# Side-chain replacements in a minibinder against an IrrE N-terminal-like domain-containing protein

The binder covers a largely hydrophobic surface of the target, an IrrE N-terminal-like domain-containing protein, made up of helices, an exposed strand edge and nearby loops. The 92-residue minibinder lays the face of its sheet across the helices and pairs its second strand with that edge.

Target sequence: MKIPNKVKVGAIDYDVEMKPFIEANGSRNYQGACEYTKTEISILEDISEERKQDTFIHELTHAIFYEAGFEDQDEDVINRIGKVLHQVIEDNDFK

Starting binder sequence: GEEEGFGSGESLSFKEFAPELLLVLLKNEDYEEEDLEKIFEELKELGARYVFAELEEFVIILGLFDSEEAYEEFLEFLKENIKVYFAERINN

Every structure and effect described here comes from computational prediction rather than measurement. Each variant is built on, and compared with, the best design so far, and replacement positions always refer to the binder.

## 1. Positions 23 and 53

For L to I at position 23 with A to K at position 53, the takeaway is that predicted binding deteriorates sharply. In the starting binder, L23 rests on target L85 and A53 on target I64. The variant has no reliable placement. A long, charged lysine may suit the hydrophobic site poorly, although isoleucine's altered branching could also matter.

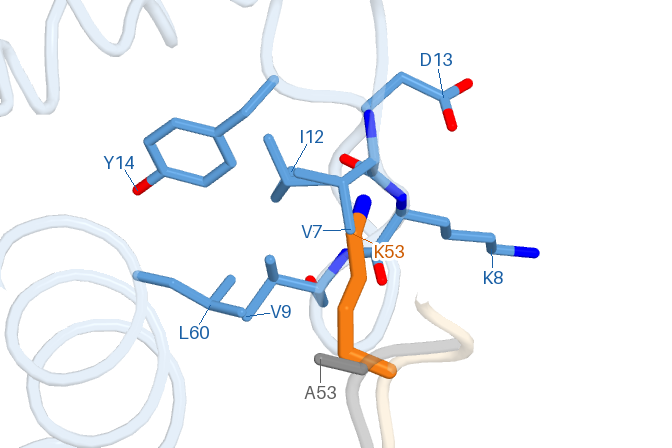
A to K at position 53, laid onto the earlier design's pose near target V7, V9 and L60, with the old side chain gray, the new one orange and target residues blue. Throughout, dashed lines are the polar contacts of just the one model drawn; the discussion ignores those that don't recur across predictions.

## 2. Positions 2 and 62

The likely effect of E to K at position 2 with L to N at position 62 is that predicted binding gets much weaker. Binder E2 has no consistent partner, whereas L62, on the third strand, lies against target I64 and F65. The variant's pose is uncertain, plausibly because asparagine brings a polar amide into a nonpolar contact.

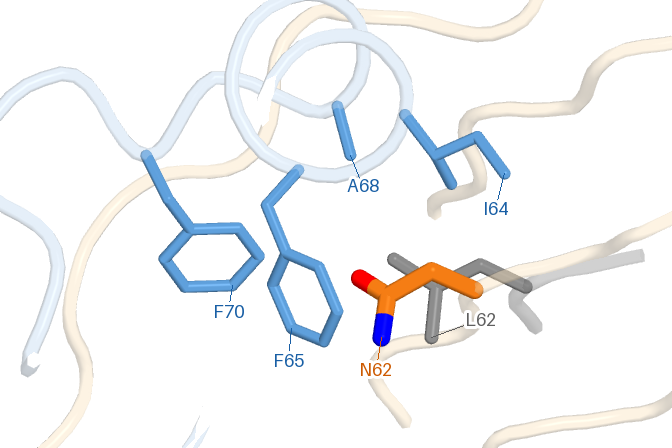
L to N at position 62, laid onto the earlier design's pose near target I64 and F65.

## 3. Positions 23 and 54

With L to R at position 23 and E to D at position 54, the variant's predicted affinity decreases greatly, and no dependable complex emerges. Binder E54 bonds to target K8 through its backbone, which aspartate could in principle preserve. Arginine seems more disruptive, since it puts a charge where leucine meets target L85.

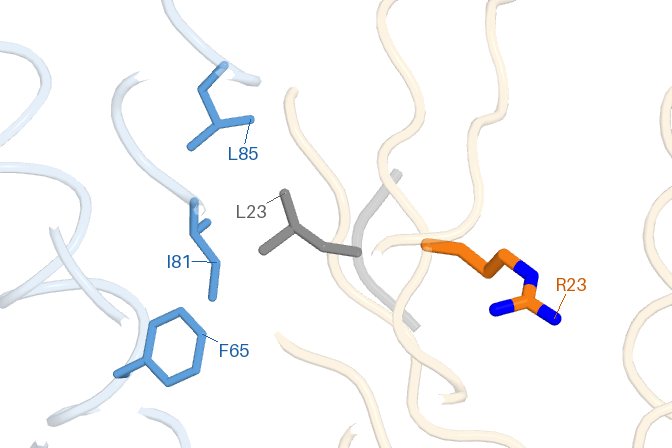
L to R at position 23, with target F65, I81 and L85.

## 4. Positions 62 and 86

Applying L to F at position 62 and F to M at position 86 yields a far looser binder in the prediction. Binder L62 contacts target I64 and F65, and binder F86 covers target V84 and L85. Both replacements stay hydrophobic, yet the pose becomes unreliable, suggesting that shape matters in at least one site.

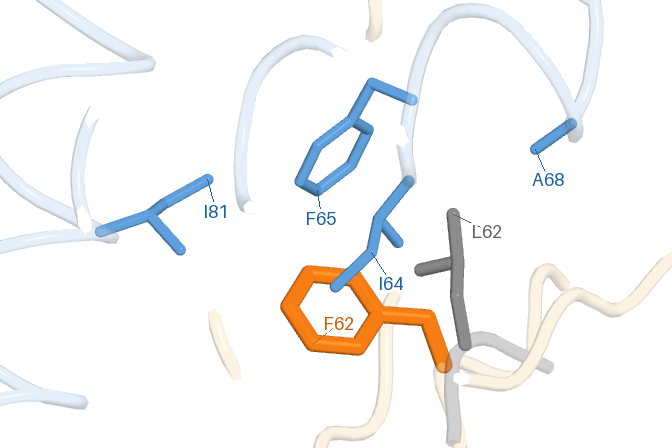
L to F at position 62, with target I64, F65 and A68.

## 5. Positions 25 and 51

Under L to Y at position 25 and V to R at position 51, computed affinity goes down steeply. Binder L25 nestles among target L85, V88 and F94, while V51 meets target V9, E67 and A68. The variant cannot be placed with confidence. Either larger side chain could crowd its site, even though arginine might pair with target E67.

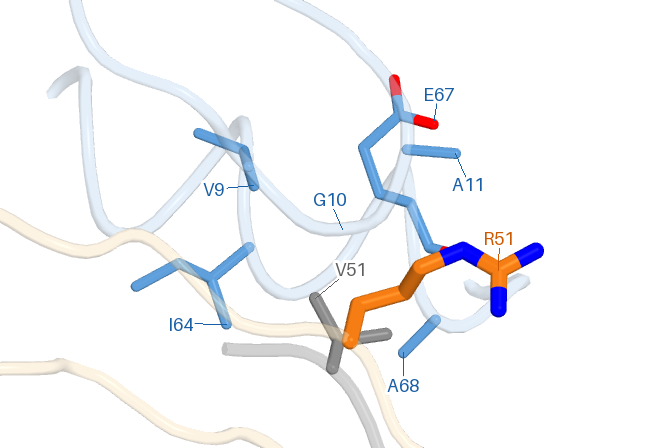
V to R at position 51, laid onto the earlier design's pose near target V9, E67 and A68.

## 6. Positions 13 and 84

Once S to N at position 13 and V to S at position 84 are in the sequence, predicted affinity is higher. Position 13 has no stable target contact either way, but the new S84 grazes target F94 and K95.

Elsewhere, binder L25 gains target I89, binder L55 gains target L60, and binder K27 hydrogen-bonds to target N92 in place of its earlier bond to that residue's backbone. Binder E57 and F58 stop packing against target K95 and M1, respectively. A small polar serine may let its loop settle better beside the target's C-terminus, but its effect is not isolated. Both replacements are carried forward.

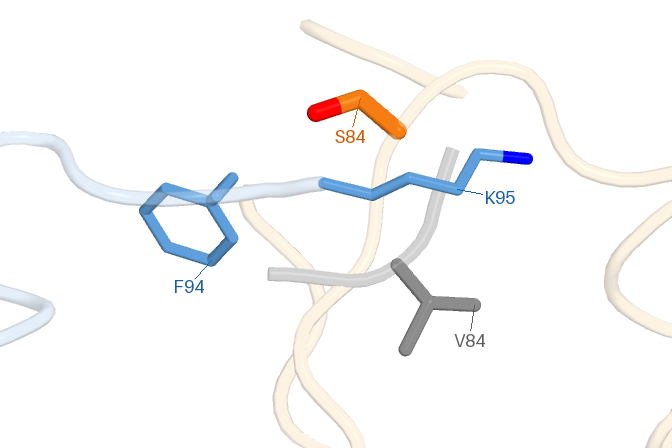
V to S at position 84, with target F94 and K95.

## 7. Positions 60 and 85

The takeaway for I to V at position 60 with Y to D at position 85 is that modelled binding deteriorates severely. Binder I60 leans on target I64, and binder Y85 now shares a backbone hydrogen bond with target K95. No clear pose remains. Valine may leave a gap, while aspartate may alter the loop presenting that bond.

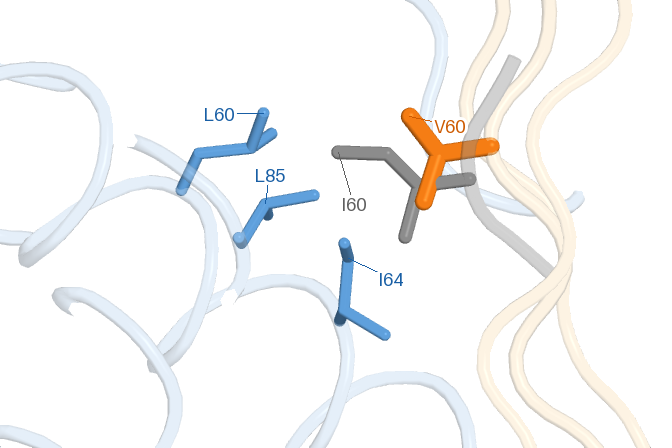
I to V at position 60, with target L60, I64 and L85.

## 8. Positions 53 and 56

The effect of A to L at position 53 with E to W at position 56 is that binding is expected to be far weaker. Binder A53 fits against target V9 and I64, and E56 forms a salt bridge with target K2. The variant's placement is doubtful. Leucine may overfill the alanine site, and tryptophan cannot supply the bridge's negative charge.

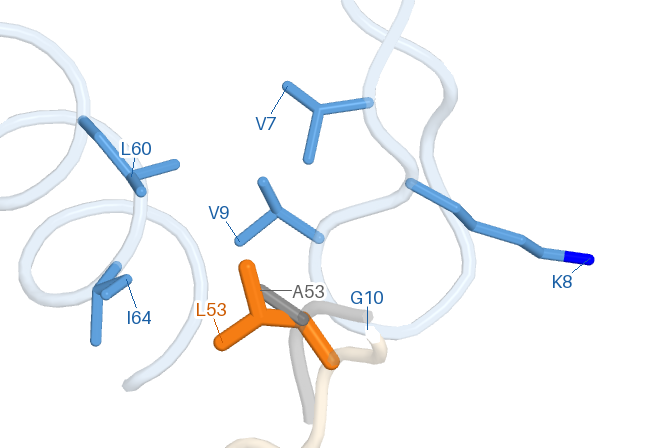
A to L at position 53, with target V7, V9, L60 and I64.

## 9. Positions 52 and 62

With F to W at position 52 and L to E at position 62, computed affinity decreases substantially, leaving no trustworthy pose. Binder F52 bonds to target G10 through backbone atoms that tryptophan shares. Glutamate is the likelier problem, because burying its charge against target I64 and F65 would be costly.

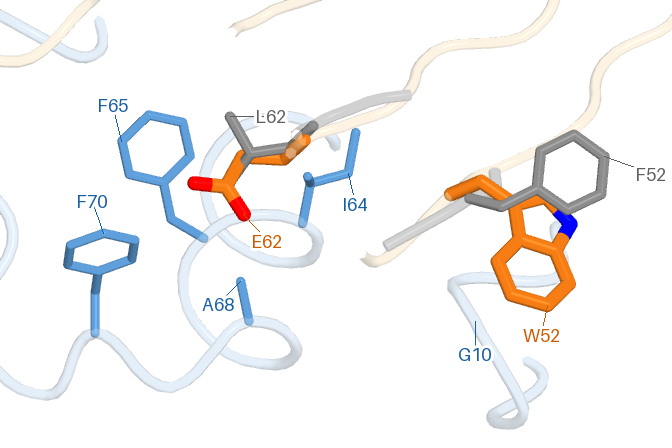
L to E at position 62 and F to W at position 52, with target G10, I64 and F65.

## 10. Positions 56 and 85

Applied together, E to W at position 56 and Y to W at position 85 are predicted to yield a much looser binder, again without a settled pose. The first removes the charge that pairs with target K2. The second enlarges the residue whose backbone bonds to target K95, which may disturb its loop.

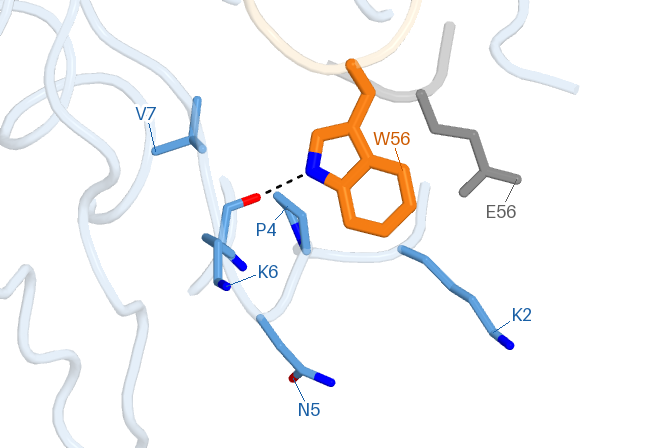
E to W at position 56, with target K2, P4 and V7.

## 11. Positions 84 and 86

Under S to V at position 84 and F to Y at position 86, predicted affinity goes down. The restored valine presses on target F94, where serine only brushes it. Tyrosine keeps phenylalanine's contacts with target V84 and V88 and adds F94, while binder I60 reaches target L85. These added contacts do not explain the decline. It fits a preference for serine at 84, but tyrosine's hydroxyl could also be responsible.

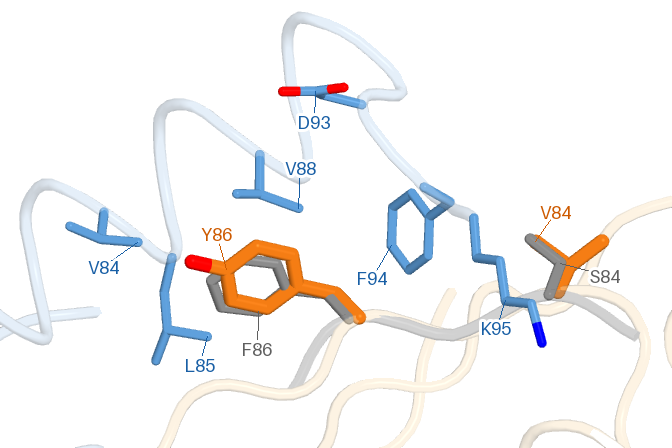
F to Y at position 86 and S to V at position 84, with target V84, V88 and F94.

## 12. Positions 83 and 85

Once K to S at position 83 and Y to R at position 85 are present, modelled affinity is far lower and the binder's placement is unresolved. Binder K83 only skims target K95, while Y85 pairs with its backbone. Arginine might be repelled by that lysine, but the earlier aspartate and tryptophan results point more broadly to a loop that favors tyrosine.

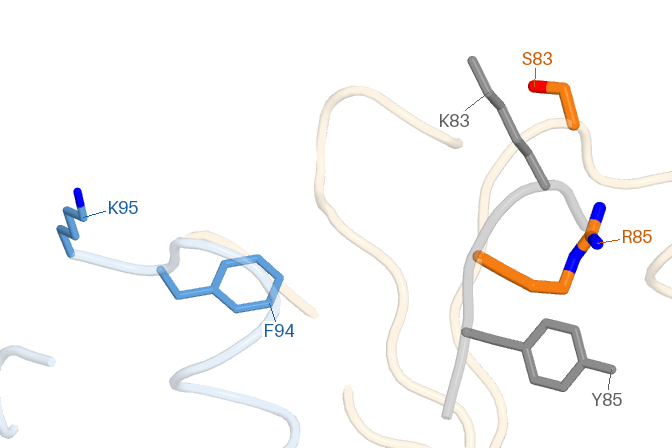
Y to R at position 85 and K to S at position 83, with target F94 and K95.

## 13. Positions 51 and 56

For V to I at position 51 with E to D at position 56, the takeaway is a large deterioration in predicted binding. The binder shifts on the target. Its I51 keeps target I64 and A68 but trades V9 and E67 for F65 and F70. The shorter D56 loses the salt bridge to target K2 and merely grazes P4.

Binder F14 gains target F65, V77 and I81, but binder L21, L25 and K27 lose their links to target F70, I89 and N92, respectively. Even conservative changes in length seem able to unseat this interface.

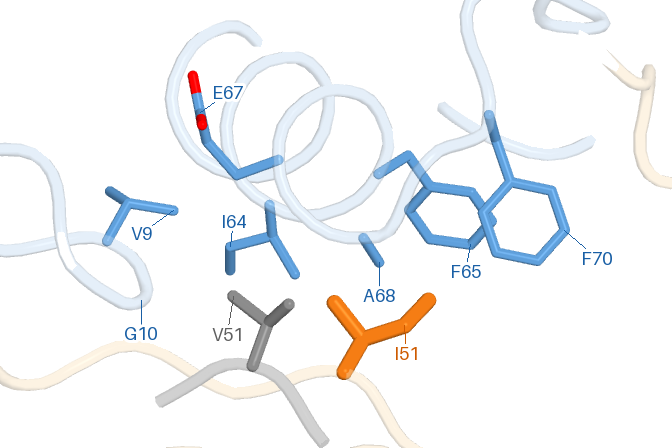
V to I at position 51, with target V9, I64, F65, A68 and F70.

## 14. Positions 25 and 57

The likely effect of L to M at position 25 with E to D at position 57 is that computed binding gets considerably weaker, with no convincing pose. Binder L25 sits among target L85, V88, I89 and F94, whereas E57 has only glancing contact with target M1 and K2. Flexible methionine may fit less well than a branched side chain, though aspartate could also reshape its loop.

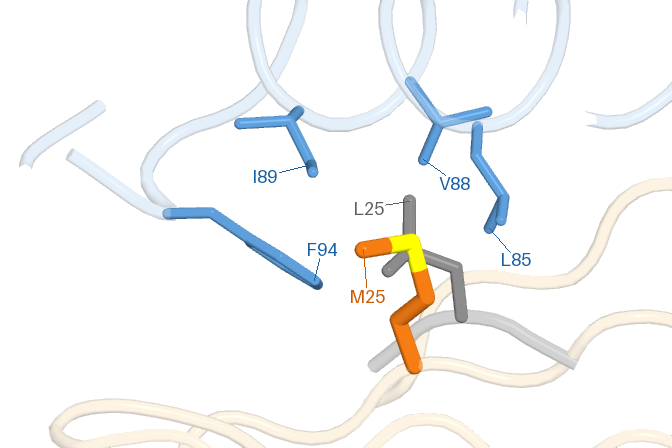
L to M at position 25, with target L85, V88, I89 and F94.

## 15. Positions 49 and 58

With R to G at position 49 and F to W at position 58, the variant's predicted affinity decreases sharply. Glycine gives up arginine's faint contact with target A68, while tryptophan keeps phenylalanine's partners, target I89 and F94. The pose moves, and binder K27 loses its hydrogen bond to target N92. The larger ring may displace the binder, or glycine may loosen the second strand.

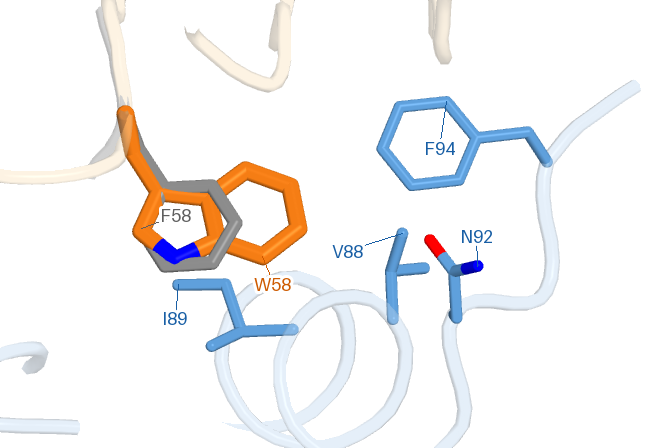
F to W at position 58, with target I89, N92 and F94.

## 16. Positions 14 and 52

Applying F to M at position 14 and F to V at position 52 yields a tighter binder in the prediction. Binder M14 lightly touches target F70, where F14 has no lasting contact, and V52 retains the backbone hydrogen bond to target G10. These small differences do not clearly account for the gain. Valine favors strand conformations and may steady the paired edge, but either replacement could contribute. Both are carried forward.

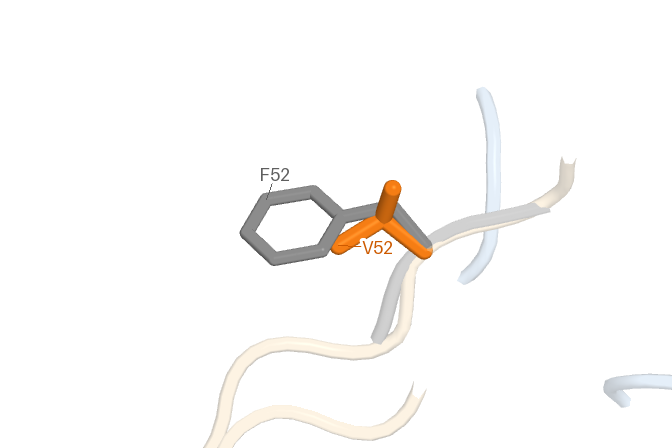
F to V at position 52, with no target residue close enough to be drawn.

## 17. Positions 25 and 88

Under L to V at position 25 and E to Y at position 88, computed affinity holds about steady. Valine keeps only target F94, losing L85, V88 and I89. Tyrosine exchanges the salt bridge with target R80 for packing against target V84.

Binder I60 gains target L85, binder F86 trades target L85 for F94, and binder E56 loses its bridge to target K2. New hydrophobic contacts may offset the losses. The best design so far stays unchanged.

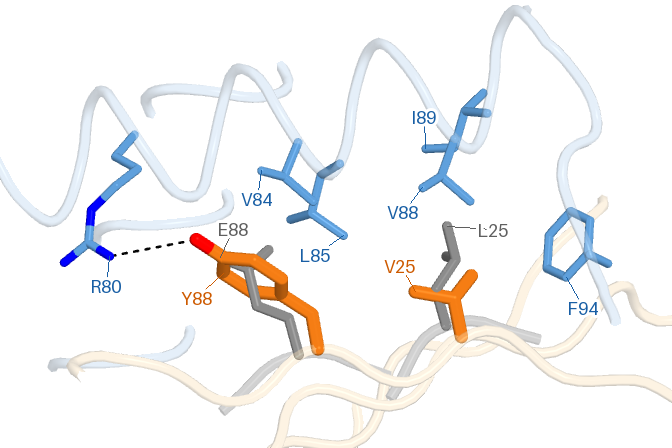
L to V at position 25 and E to Y at position 88, with target R80, V84, L85 and F94.

## 18. Positions 53 and 54

Once A to P at position 53 and E to Y at position 54 are introduced, expected affinity is much lower, with no well-defined complex. Binder A53 abuts target I64, while E54 now only brushes target V7 and K8. Proline lacks a backbone NH and could distort the pairing strand, although tyrosine's part is not separable.

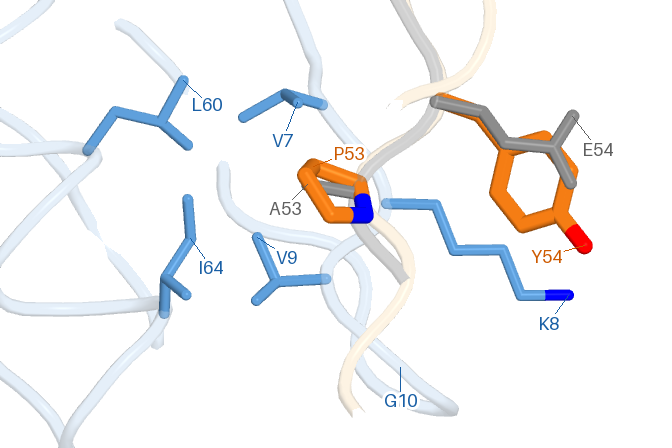
A to P at position 53 and E to Y at position 54, with target V7, K8, V9 and I64.

## The final design and what the target favors

The best design overall is variant 16, carrying S to N at position 13, F to M at position 14, F to V at position 52 and V to S at position 84. Its interface is confidently modelled, and its predicted binding is far stronger than the starting binder's.

Final binder sequence: GEEEGFGSGESLNMKEFAPELLLVLLKNEDYEEEDLEKIFEELKELGARYVVAELEEFVIILGLFDSEEAYEEFLEFLKENIKSYFAERINN

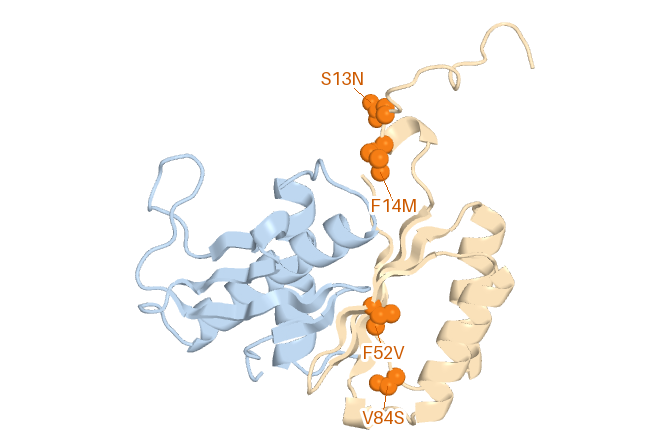
The final complex, with the target pale blue, the binder pale orange and side chains that differ from the start as orange spheres.

Because the replacements come in pairs, preferences at single positions remain inferences. The predictions favor a closely fitted hydrophobic sheet: binder V51, A53, I60 and L62 around target I64; L21 and L64 against target F70; L23, L25, F58 and F86 over the patch formed by target L85, V88, I89 and F94; and I90 on target F65 and I81. Position 53 appears to need a small side chain, and 62 the shape of leucine.

Around this core, the favored design has strand-forming V52 bonded to target G10, Y85 bonded to the backbone of target K95, small polar S84 beside it, and K27 reaching target N92. Binder E56 and E88 form salt bridges with target K2 and R80, though one variant loses both, and shortens position 25 to valine, at little net predicted cost.

The predictions argue against charged or polar groups on the hydrophobic face, extra bulk at 51, 53 or 58, and proline in the pairing strand. Both predicted gains come from variants that leave the core side chains in place and adjust the edges of the interface.